# Reading an antibody interface on COQ4, side chain by side chain

An arginine stands out on one helix of human COQ4, a mitochondrial protein involved in ubiquinone biosynthesis. In the starting model, an antibody Fv meets it with a glutamate and two tryptophans. Around it lie helices and loops rich in acidic residues and glutamines.

The target sequence: SDGAGPLYSHHLPTSPLQKGLLAAGSAAMALYNPYRHDMVAVLGETTGHRTLKVLRDQMRRDPEGAQILQERPRISTSTLDLGKLQSLPEGSLGREYLRFLDVNRVSPDTRAPTRFVDDEELAYVIQRYREVHDMLHTLLGMPTNILGEIVVKWFEAVQTGLPMCILGAFFGPIRLGAQSLQVLVSELIPWAVQNGRRAPCVLNLYYERRWEQSLRALREELGITAPPMHVQGLA

The starting Fv: VH: QVQLVQSGAEVKKPGASVKVSCKASGYTFTDYWMHWVRQAPGQGLEWMGHISPNTGGNKYAQNFQDRVTMTRDTSISTAYMELSRLRSDDTAVYYCAREGKTNYYWGYFDYWGQGTTVTVSS VL: DIVMSQSPSSLSASVGDRVTITCKSSQSVLYSRNNKNYLAWYQQKPGKSPKLLIYWASTRESGVPDRFSGSGSGTDFTLTISSLQPEDFATYYCQQHFSIYTFGQGTKLEIK

Computed backbone of the complex, before any changes:
């Protein structure tokens, strides 16, 4: 934007002190209640500036990532053709994403708008990350229970370096029982870290242009292996 | 049969605008990006920009960014390119071209329109 | 922007000749995720629109005769016509699609 108006439609400019207070408060609230997605969003927006710049710069250098940055695709109920996704072959990315939404009773429209990022392009990057987070569940085969979210956070921490992902990965396990914690540490974290290091940056995937692609073929292309166990039944 | 049929030749004066159409048939219009490429007399090919017919999103080459607008009408499977503030050096043949897609990768132009000659003269 | 340079600008050849056209990019166009070179070749006859010959540096488009072949990797690419036919006299363009879309300046192939 020009120097007089907001940088983007929902932007709320804040001082560095205000960002620090929002970051601390949102982190505390998210640790007490991990379903406070608004607090996770505030945390990501107030702590991520340097990391978002790194992510944006690498997206610019990738042919597919650059297209995403230029066209600014969105994943929402207004942009998704759910009937088309339902008609896709079993095992395709789009069909499995729809199944993930149905099984977990979630909507792509539950995300709050970005407010506290002081750069329009970086605001898109964090918004895109939030929108593709459910794609990462689909790619990794992880449910939305506490254990599944922690496993995805470990993958995301390795892939993105976002402070909110690092904090979620390290402090999320506080809420787990002993059995889930043992499985997480011995089996799931090593798997998530290995796949996060091996796979190319998953923000460079233009998911909206590949709904028809076999999920198995896409995982092979990205070097993502099957999880060592089903996480859905674990507490 | 994939086919791209463009609107007819145009003669314009400097300062005017031109809008070229490209009607697609033989494929699902919204599944493929549409590009515009021009060629001045005796010169090579110059990429102008593209549009996603599905989303309406576009990107323009830097040389044209302040003068070009690319749109589409999905109900009639037609893409449009409008170039404003015409100059004599905008005299060229303007092509639409479909971006091909193989194994979910893209970027090459597999089908081209017949071209639209735009002449800008005083 | 990635600048594409073709060589030669023009050449004359006879029917039956083997012809080689080169294309150099200012940066690598090899995409590590799929291990493909994002380089295409087009043929354009006078008064006609361009026609895709080769994509990913070496893959022939459907319907393109076997005498056309592409090779090279990274920054250096070659289009070869193994036995020139009368219908092959045209201008040839390379195009990269690794970063935006840029064309070489063209190589005009004329009958000797």
């Amino acid at each position: 934007s020009d120097g007089a108006g907001p940088l983007y439609s929902h932007h709320l400019p804040t001082s560095p002190l205000q960002k620090g207070l929002l970051a601390a408060g949102s982190a505390a609230m998210a640790l007490y209640n991990p379903y406070r997605h608004d607090m996770v969003a505030v945390l990501g927006e107030t702590t991520g500036h340097r990391t978002l710049k790194v992510l944006r710069d690498q997206m610019r250098r990738d042919p597919e990532g650059a297209q995403i940055l230029q066209e600014r695709p969105r994943i929402s109920t207004s942009t998704l053709d759910l009937g088309k996704l339902q008609s896709l072959p079993e095992g395709s990315l789009g069909r499995e994403y729809l199944r993930f939404l149905d099984v977990n009773r979630v909507s792509p429209d539950t995300r709050a708008p970005t407010r506290f990022v002081d750069d329009e392009e970086l605001a898109y990057v964090i918004q895109r990350y939030r929108e593709v987070h459910d794609m990462l569940h689909t790619l990794l085969g992880m449910p939305t229970n506490i254990l599944g979210e922690i496993v995805v956070k470990w993958f995301e921490a390795v892939q993105t370096g976002l402070p909110m992902c690092i904090l979620g990965a390290f402090f999320g396990p506080i809420r787990l029982g002993a059995q889930s914690l043992q499985v997480l540490v011995s089996e799931l974290i090593p798997w998530a870290v290995q796949n996060g290091r091996r796979a190319p940056c998953v923000l460079n995937l233009y998911y909206e242009r590949r709904w028809e692609q076999s999920l198995r073929a896409l995982r092979e292309e990205l070097g993502i292996t099957a999880p060592p166990m089903h996480v859905q039944g674990l507490a | 049969q994939v086919q791209l049929v463009q609107s007819g030749a145009e003669v314009k004066k400097p300062g005017a605008s031109v809008k070229v159409s490209c009607k697609a048939s033989g494929y699902t219009f919204t599944d493929y990006w549409m590009h515009w490429v021009r060629q001045a007399p005796g010169q090579g090919l110059e990429w102008m920009g593209h549009i996603s017919p599905n989303t309406g999103g576009n990107k323009y080459a830097q040389n044209f960014q302040d003068r070009v607008t690319m749109t589409r009408d999905t109900s009639i499977s037609t893409a449009y390119m409008e170039l404003s503030r015409l100059r004599s050096d905008d005299t060229a043949v303007y092509y639409c071209a479909r971006e091909g897609k193989t194994n979910y990768y893209w970027g090459y132009f597999d089908y081209w329109g017949q071209g639209t000659t735009v002449t800008v003269s005083s | 922007d990635i600048v594409m340079s073709q060589s030669p600008s023009s050449l004359s050849a006879s029917v039956g000749d083997r012809v080689t056209i080169t294309c150099k990019s200012s940066q690598s166009v090899l995409y590590s995720r799929n291990n493909k070179n994002y380089l295409a070749w087009y043929q354009q006859k006078p008064g006609k629109s361009p026609k895709l010959l080769i994509y990913w540096a070496s893959t022939r488009e459907s319907g393109v005769p076997d005498r056309f072949s592409g090779s090279g990797s990274g920054t250096d690419f070659t289009l070869t016509i193994s036995s020139l036919q009368p219908e092959d006299f045209a201008t040839y363009y390379c195009q990269q699609h690794f970063s935006i879309y840029t064309f070489g300046q063209g190589t005009k192939l004329e009958i000797k």

Every structure and binding effect here is computed, and none is measured. Antibody residues carry H: for the heavy chain or L: for the light, while target residues have no prefix. Numbering runs sequentially along each chain. Each design is made from, and compared with, the best one so far, called the reference.

## H:S52H

Replacing H:S52 with histidine is expected to hurt badly. The serine, in CDR-H2, only grazes E71, and with histidine the antibody has no reliable placement on the target. The rigid ring may fit poorly here, though the contacts cannot confirm that. The starting Fv remains the reference.

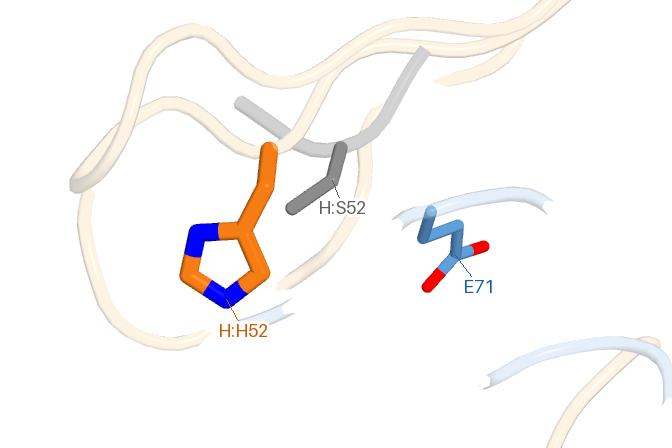
H:S52H beside target E71, with the old side chain in gray, the new one in orange and the target's residues in blue. Here and below, any dashes link polar atoms that lie close in one sampled model; a bond that most other predictions lack is treated as absent in the text.

## H:Y104L

Leucine in place of H:Y104 is expected to hurt a great deal. This CDR-H3 tyrosine lies against R210, E212 and Q213, hydrogen bonds to the backbone of E212, and uses its own backbone to bond with R210. The leucine design yields no trustworthy complex, which suggests that hydrophobic bulk alone does not suit this polar loop. Tyrosine stays.

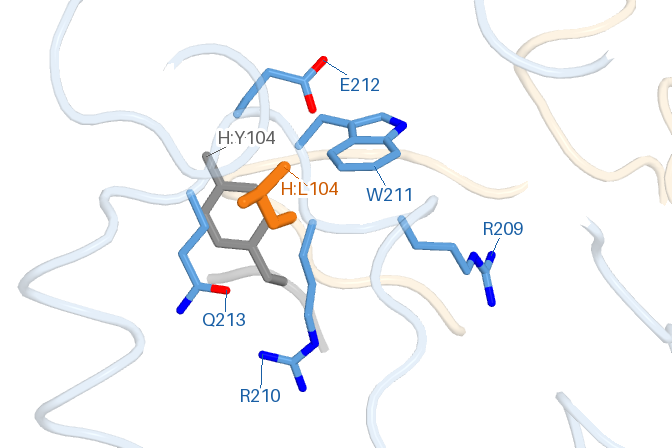
H:Y104L with the target stretch from R209 to Q213.

## H:Y104N

H:Y104N is also expected to hurt severely, and is dropped. Asparagine can form hydrogen bonds, but it is probably too short to cover R210, E212 and Q213 as the ring does. The binding mode becomes uncertain, so there are no new contacts to read.

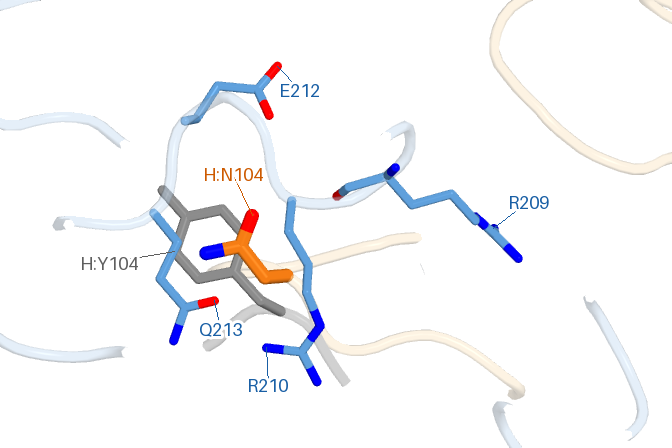
H:Y104N near target R209, R210, E212 and Q213.

## H:S52N

Asparagine at H:52 is expected to help. Where serine hardly reaches E71, the amide rests against it and forms a hydrogen bond. Nearby, H:T55 gains a bond to the same glutamate, although the one H:H50 makes in the starting model is no longer steady. A carboxylate can accept several hydrogen bonds, and a little extra reach plausibly lets this position supply one. This design becomes the reference.

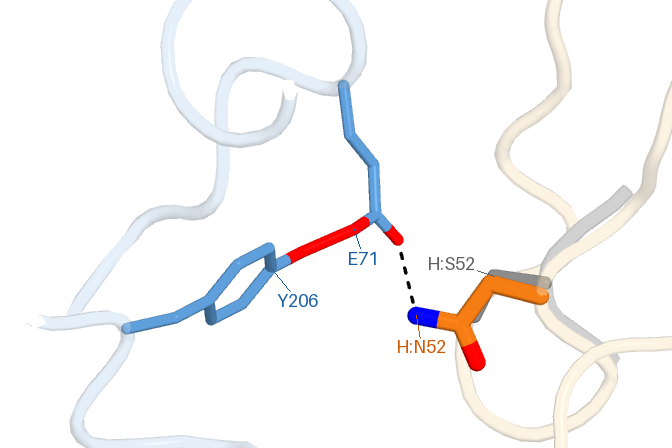
H:S52N with target E71 and Y206.

## H:H50M + H:K59S + H:Y104I

Together, H:H50M + H:K59S + H:Y104I are expected to hurt heavily. In the reference, H:H50 has no lasting contact, H:K59 leans on Q70, and H:Y104 covers the R210 loop. The new complex is too uncertain to interpret. Earlier results make the lost tyrosine a suspect, but the three effects cannot be separated, and none of the replacements is kept.

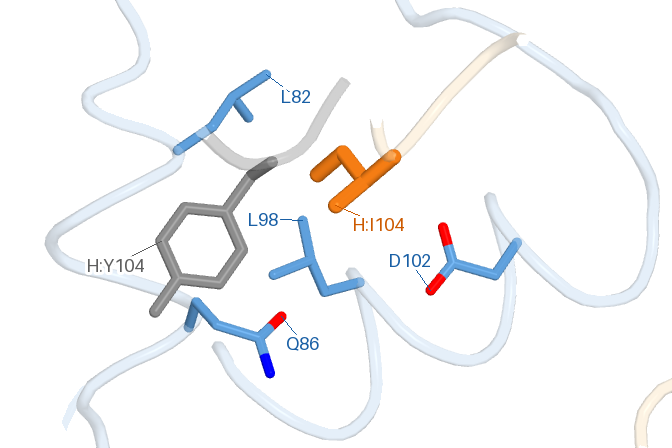
H:Y104I, with the old binder laid onto the new pose and target L82, Q86, L98 and D102 drawn.

## H:G57N + H:W106D + L:Y31F

The combination H:G57N + H:W106D + L:Y31F is expected to hurt greatly, so the reference stands. H:G57 only brushes E71, but H:W106 sits against E64, Y206 and R209 and hydrogen bonds to Q67. In CDR-L1, L:Y31 touches P63 and bonds to D62.

No dependable arrangement emerges for the variant. Aspartate would put a negative charge near E64, phenylalanine lacks a hydroxyl for D62, and asparagine may constrain the loop at H:57. Any of these could contribute.

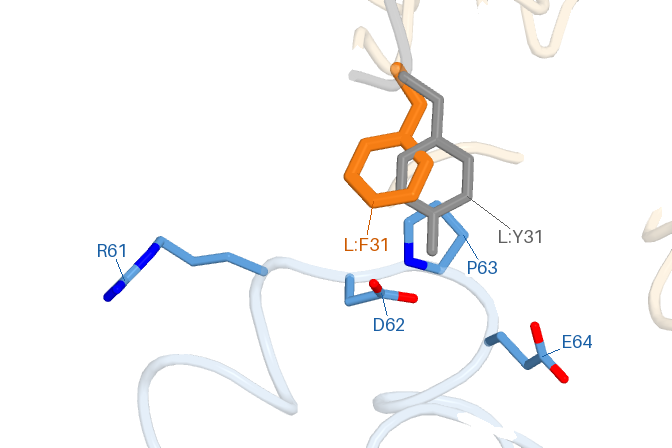
L:Y31F beside target R61, D62, P63 and E64.

## H:W106K + L:Y38M

Pairing H:W106K + L:Y38M is expected to hurt by a wide margin. It removes the tryptophan spanning E64, Y206 and R209, along with a tyrosine resting on P63, and the antibody no longer settles convincingly. Flexible chains may be poor substitutes for these flat rings, though neither replacement is tested alone. Both are left behind.

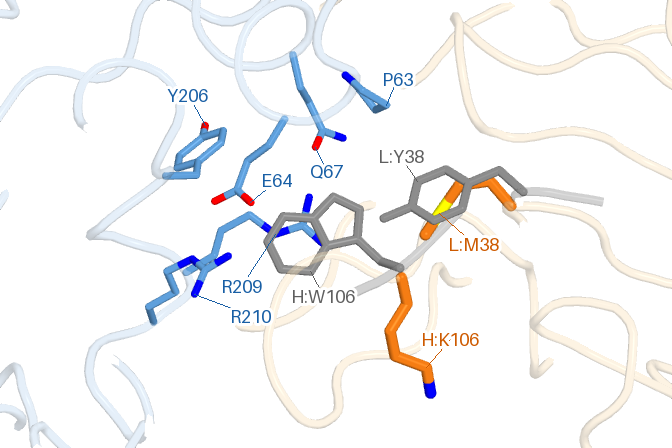
H:W106K + L:Y38M among target P63, E64, Q67, Y206, R209 and R210.

## H:H50Y + H:N58T + L:F98Y

As a set, H:H50Y + H:N58T + L:F98Y are expected to help. Neither heavy-chain position holds a stable contact in the reference. Now H:Y50 hydrogen bonds to E71, and the backbone of H:T58 bonds to Q70. In CDR-L3, L:Y98 lies on P63 as the phenylalanine does.

In exchange, H:T55 loses its bond to E71, and H:N52 keeps its bond but loses its packing there. Tyrosine's long reach may make it a better partner for the glutamate, but the credit belongs to the group. All three enter the reference.

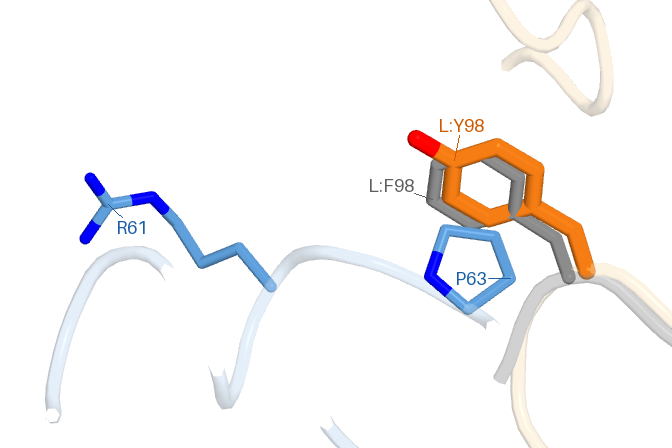
L:F98Y with target R61 and P63.

## H:T58N + L:Y31D + L:Y98F

H:T58N + L:Y31D + L:Y98F is expected to hurt sharply and is not adopted. Two replacements restore earlier residues at the positions contacting Q70 and P63. The third swaps the tyrosine bonded to D62 for an aspartate. The model cannot place this antibody with confidence. Repulsion from D62 and lost ring contact with P63 are plausible causes, although the reversions may matter too.

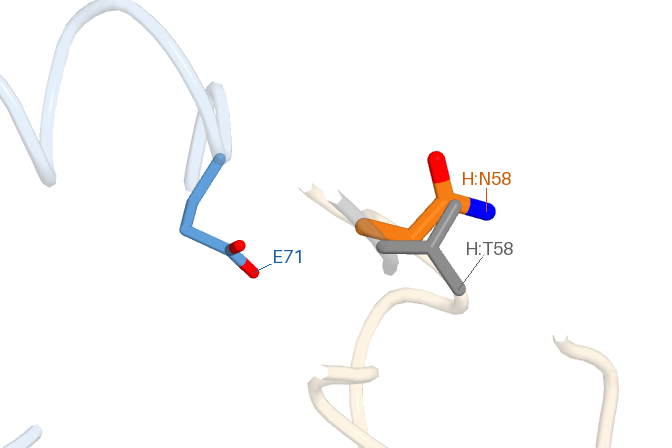
H:T58N with target E71.

## H:T58N + H:W106Y + L:Y98F

With H:T58N + H:W106Y + L:Y98F, the change is again expected to hurt severely. The reference tryptophan touches E64, Q67, Y206 and R209 and hydrogen bonds to Q67, whereas the variant has no credible docking geometry. Tyrosine is aromatic, but its smaller ring and differently placed donor may not reproduce that fit. The accompanying reversions cloud this reading, and the reference is unchanged.

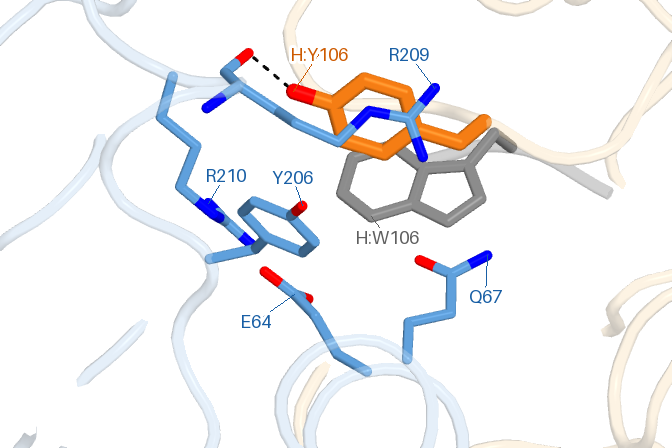
H:W106Y amid target E64, Q67, Y206, R209 and R210.

## H:N52R + H:T58N + L:Y98F

The design carrying H:N52R + H:T58N + L:Y98F is expected to hurt binding greatly. Arginine might look like a natural replacement for the asparagine bonded to E71, yet no reliable complex forms in the model. Its large charged end may be hard to accommodate, or the reversions beside Q70 and P63 may be responsible. That pair is never tested alone, so the question stays open and the reference holds.

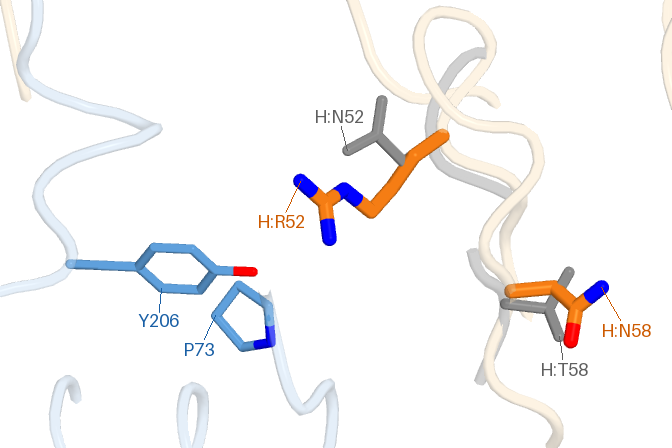
H:N52R + H:T58N, with the old binder laid onto the new pose and target P73 and Y206 drawn.

## H:W33Y + L:I100W

Making H:W33Y + L:I100W is expected to help. In CDR-H1, H:W33 lies against Q67, E71, Y206 and R209. Tyrosine keeps the contacts with E71 and R209 and adds a hydrogen bond to E71. In CDR-L3, where isoleucine makes no consistent contact, L:W100 spreads across A66, Q67 and Q70.

H:W106 gives up its packing against Q67 and Y206, while still bonding to Q67. The added donor and broader cover of the helix seem to outweigh these losses, though their shares are unknown. Both replacements are carried forward.

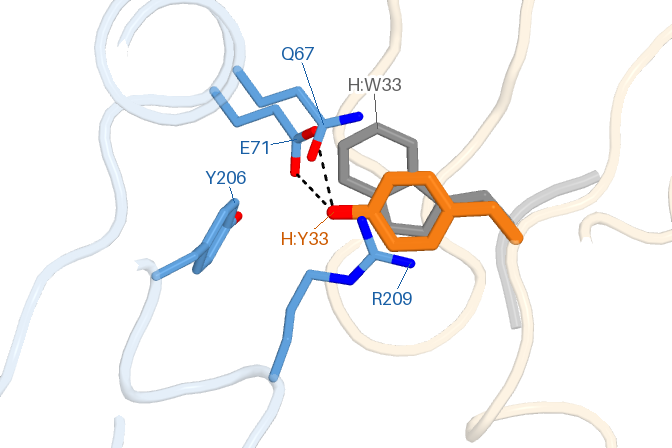
H:W33Y with target Q67, E71, Y206 and R209.

## L:Y31M

On its own, L:Y31M is expected to hurt. Methionine still touches P63 but loses the tyrosine's packing and hydrogen bond with D62. L:R33 gains a salt bridge to D62 while losing its bond to the N204 backbone, and H:Y104 loses its hold on R210. The tyrosine thus appears to support contacts beyond its own, and it stays.

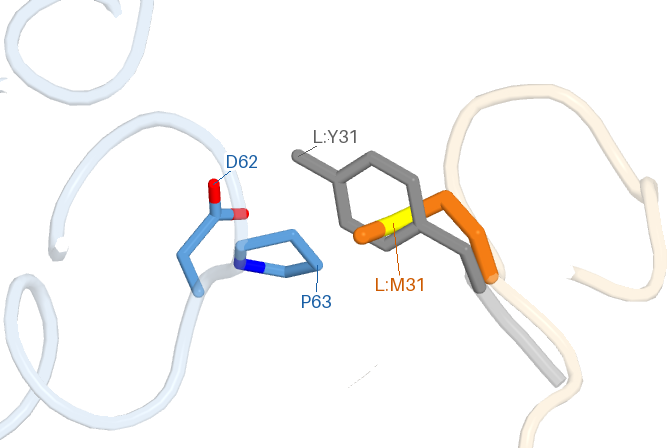
L:Y31M beside target D62 and P63.

## H:N52M

H:N52M is expected to make little difference. Methionine trades the hydrogen bond to E71 for packing against it. Elsewhere, H:Y33 bonds to R209, H:Y104 bonds to the E212 backbone and H:W106 regains packing with Q67. Against that, H:E99 loses its salt bridge to R209 and L:R33 leaves L205.

These shifts may roughly cancel, and with two tyrosines already serving E71, a donor at H:52 seems dispensable. The reference keeps asparagine.

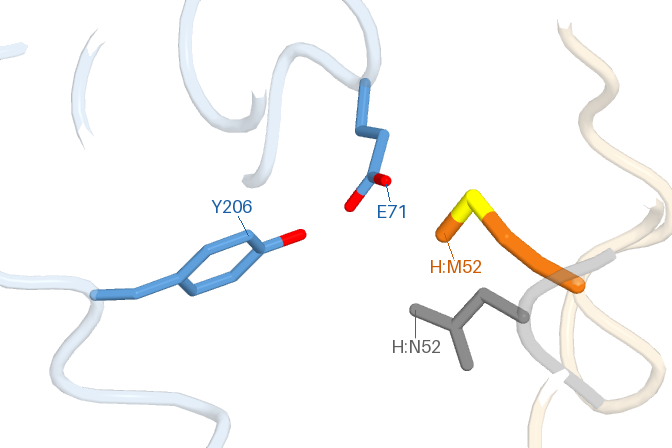
H:N52M with target E71 and Y206.

## The resulting Fv

The best design overall carries H:W33Y + H:H50Y + H:S52N + H:N58T + L:F98Y + L:I100W. Relative to the start, these replacements are expected to help greatly, and the interface is predicted with confidence.

Its sequence: VH: QVQLVQSGAEVKKPGASVKVSCKASGYTFTDYYMHWVRQAPGQGLEWMGYINPNTGGTKYAQNFQDRVTMTRDTSISTAYMELSRLRSDDTAVYYCAREGKTNYYWGYFDYWGQGTTVTVSS VL: DIVMSQSPSSLSASVGDRVTITCKSSQSVLYSRNNKNYLAWYQQKPGKSPKLLIYWASTRESGVPDRFSGSGSGTDFTLTISSLQPEDFATYYCQQHYSWYTFGQGTKLEIK

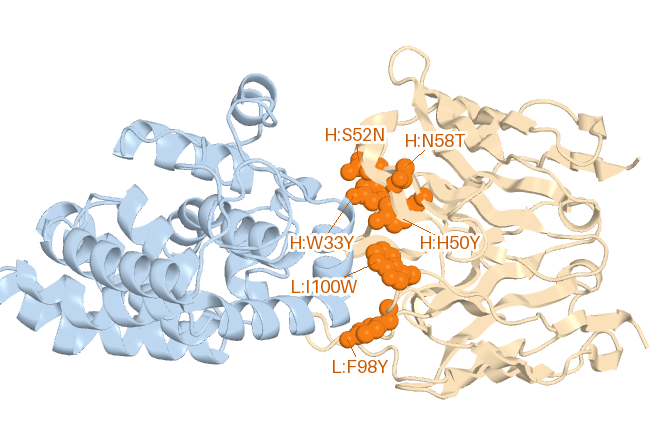
The whole final complex, with the target in pale blue, the binder in pale orange and the side chains that differ from the start as orange spheres.

## What COQ4 wants from a binder

The predictions favor neutral hydrogen-bond donors around E71: tyrosines at H:33 and H:50, and asparagine at H:52, where methionine does about as well with those tyrosines present. Along the same helix, they favor a broad ring at L:100, accompanied by bonds from L:Y101 to Q67 and from the H:T58 backbone to Q70.

Aromatics carry much of the remaining modelled interface. H:Y104 covers the R210 loop, H:W106 spans E64 and R209, and H:Y105 bonds to E221. L:Y31 bonds to D62 and joins L:Y38 and L:Y98 around P63. Salt bridges link H:D31 to K84, H:E99 to R209 and L:R33 to E64, though no design replaces those residues.

The predictions argue against histidine at H:52, leucine or asparagine at H:104, and methionine at L:31. Replacing H:W106, putting an acid at L:31 and putting arginine at H:52 also look risky, although that evidence comes only from combined replacements. Overall, the computed preference is for rings that both cover this polar surface and hydrogen bond to it.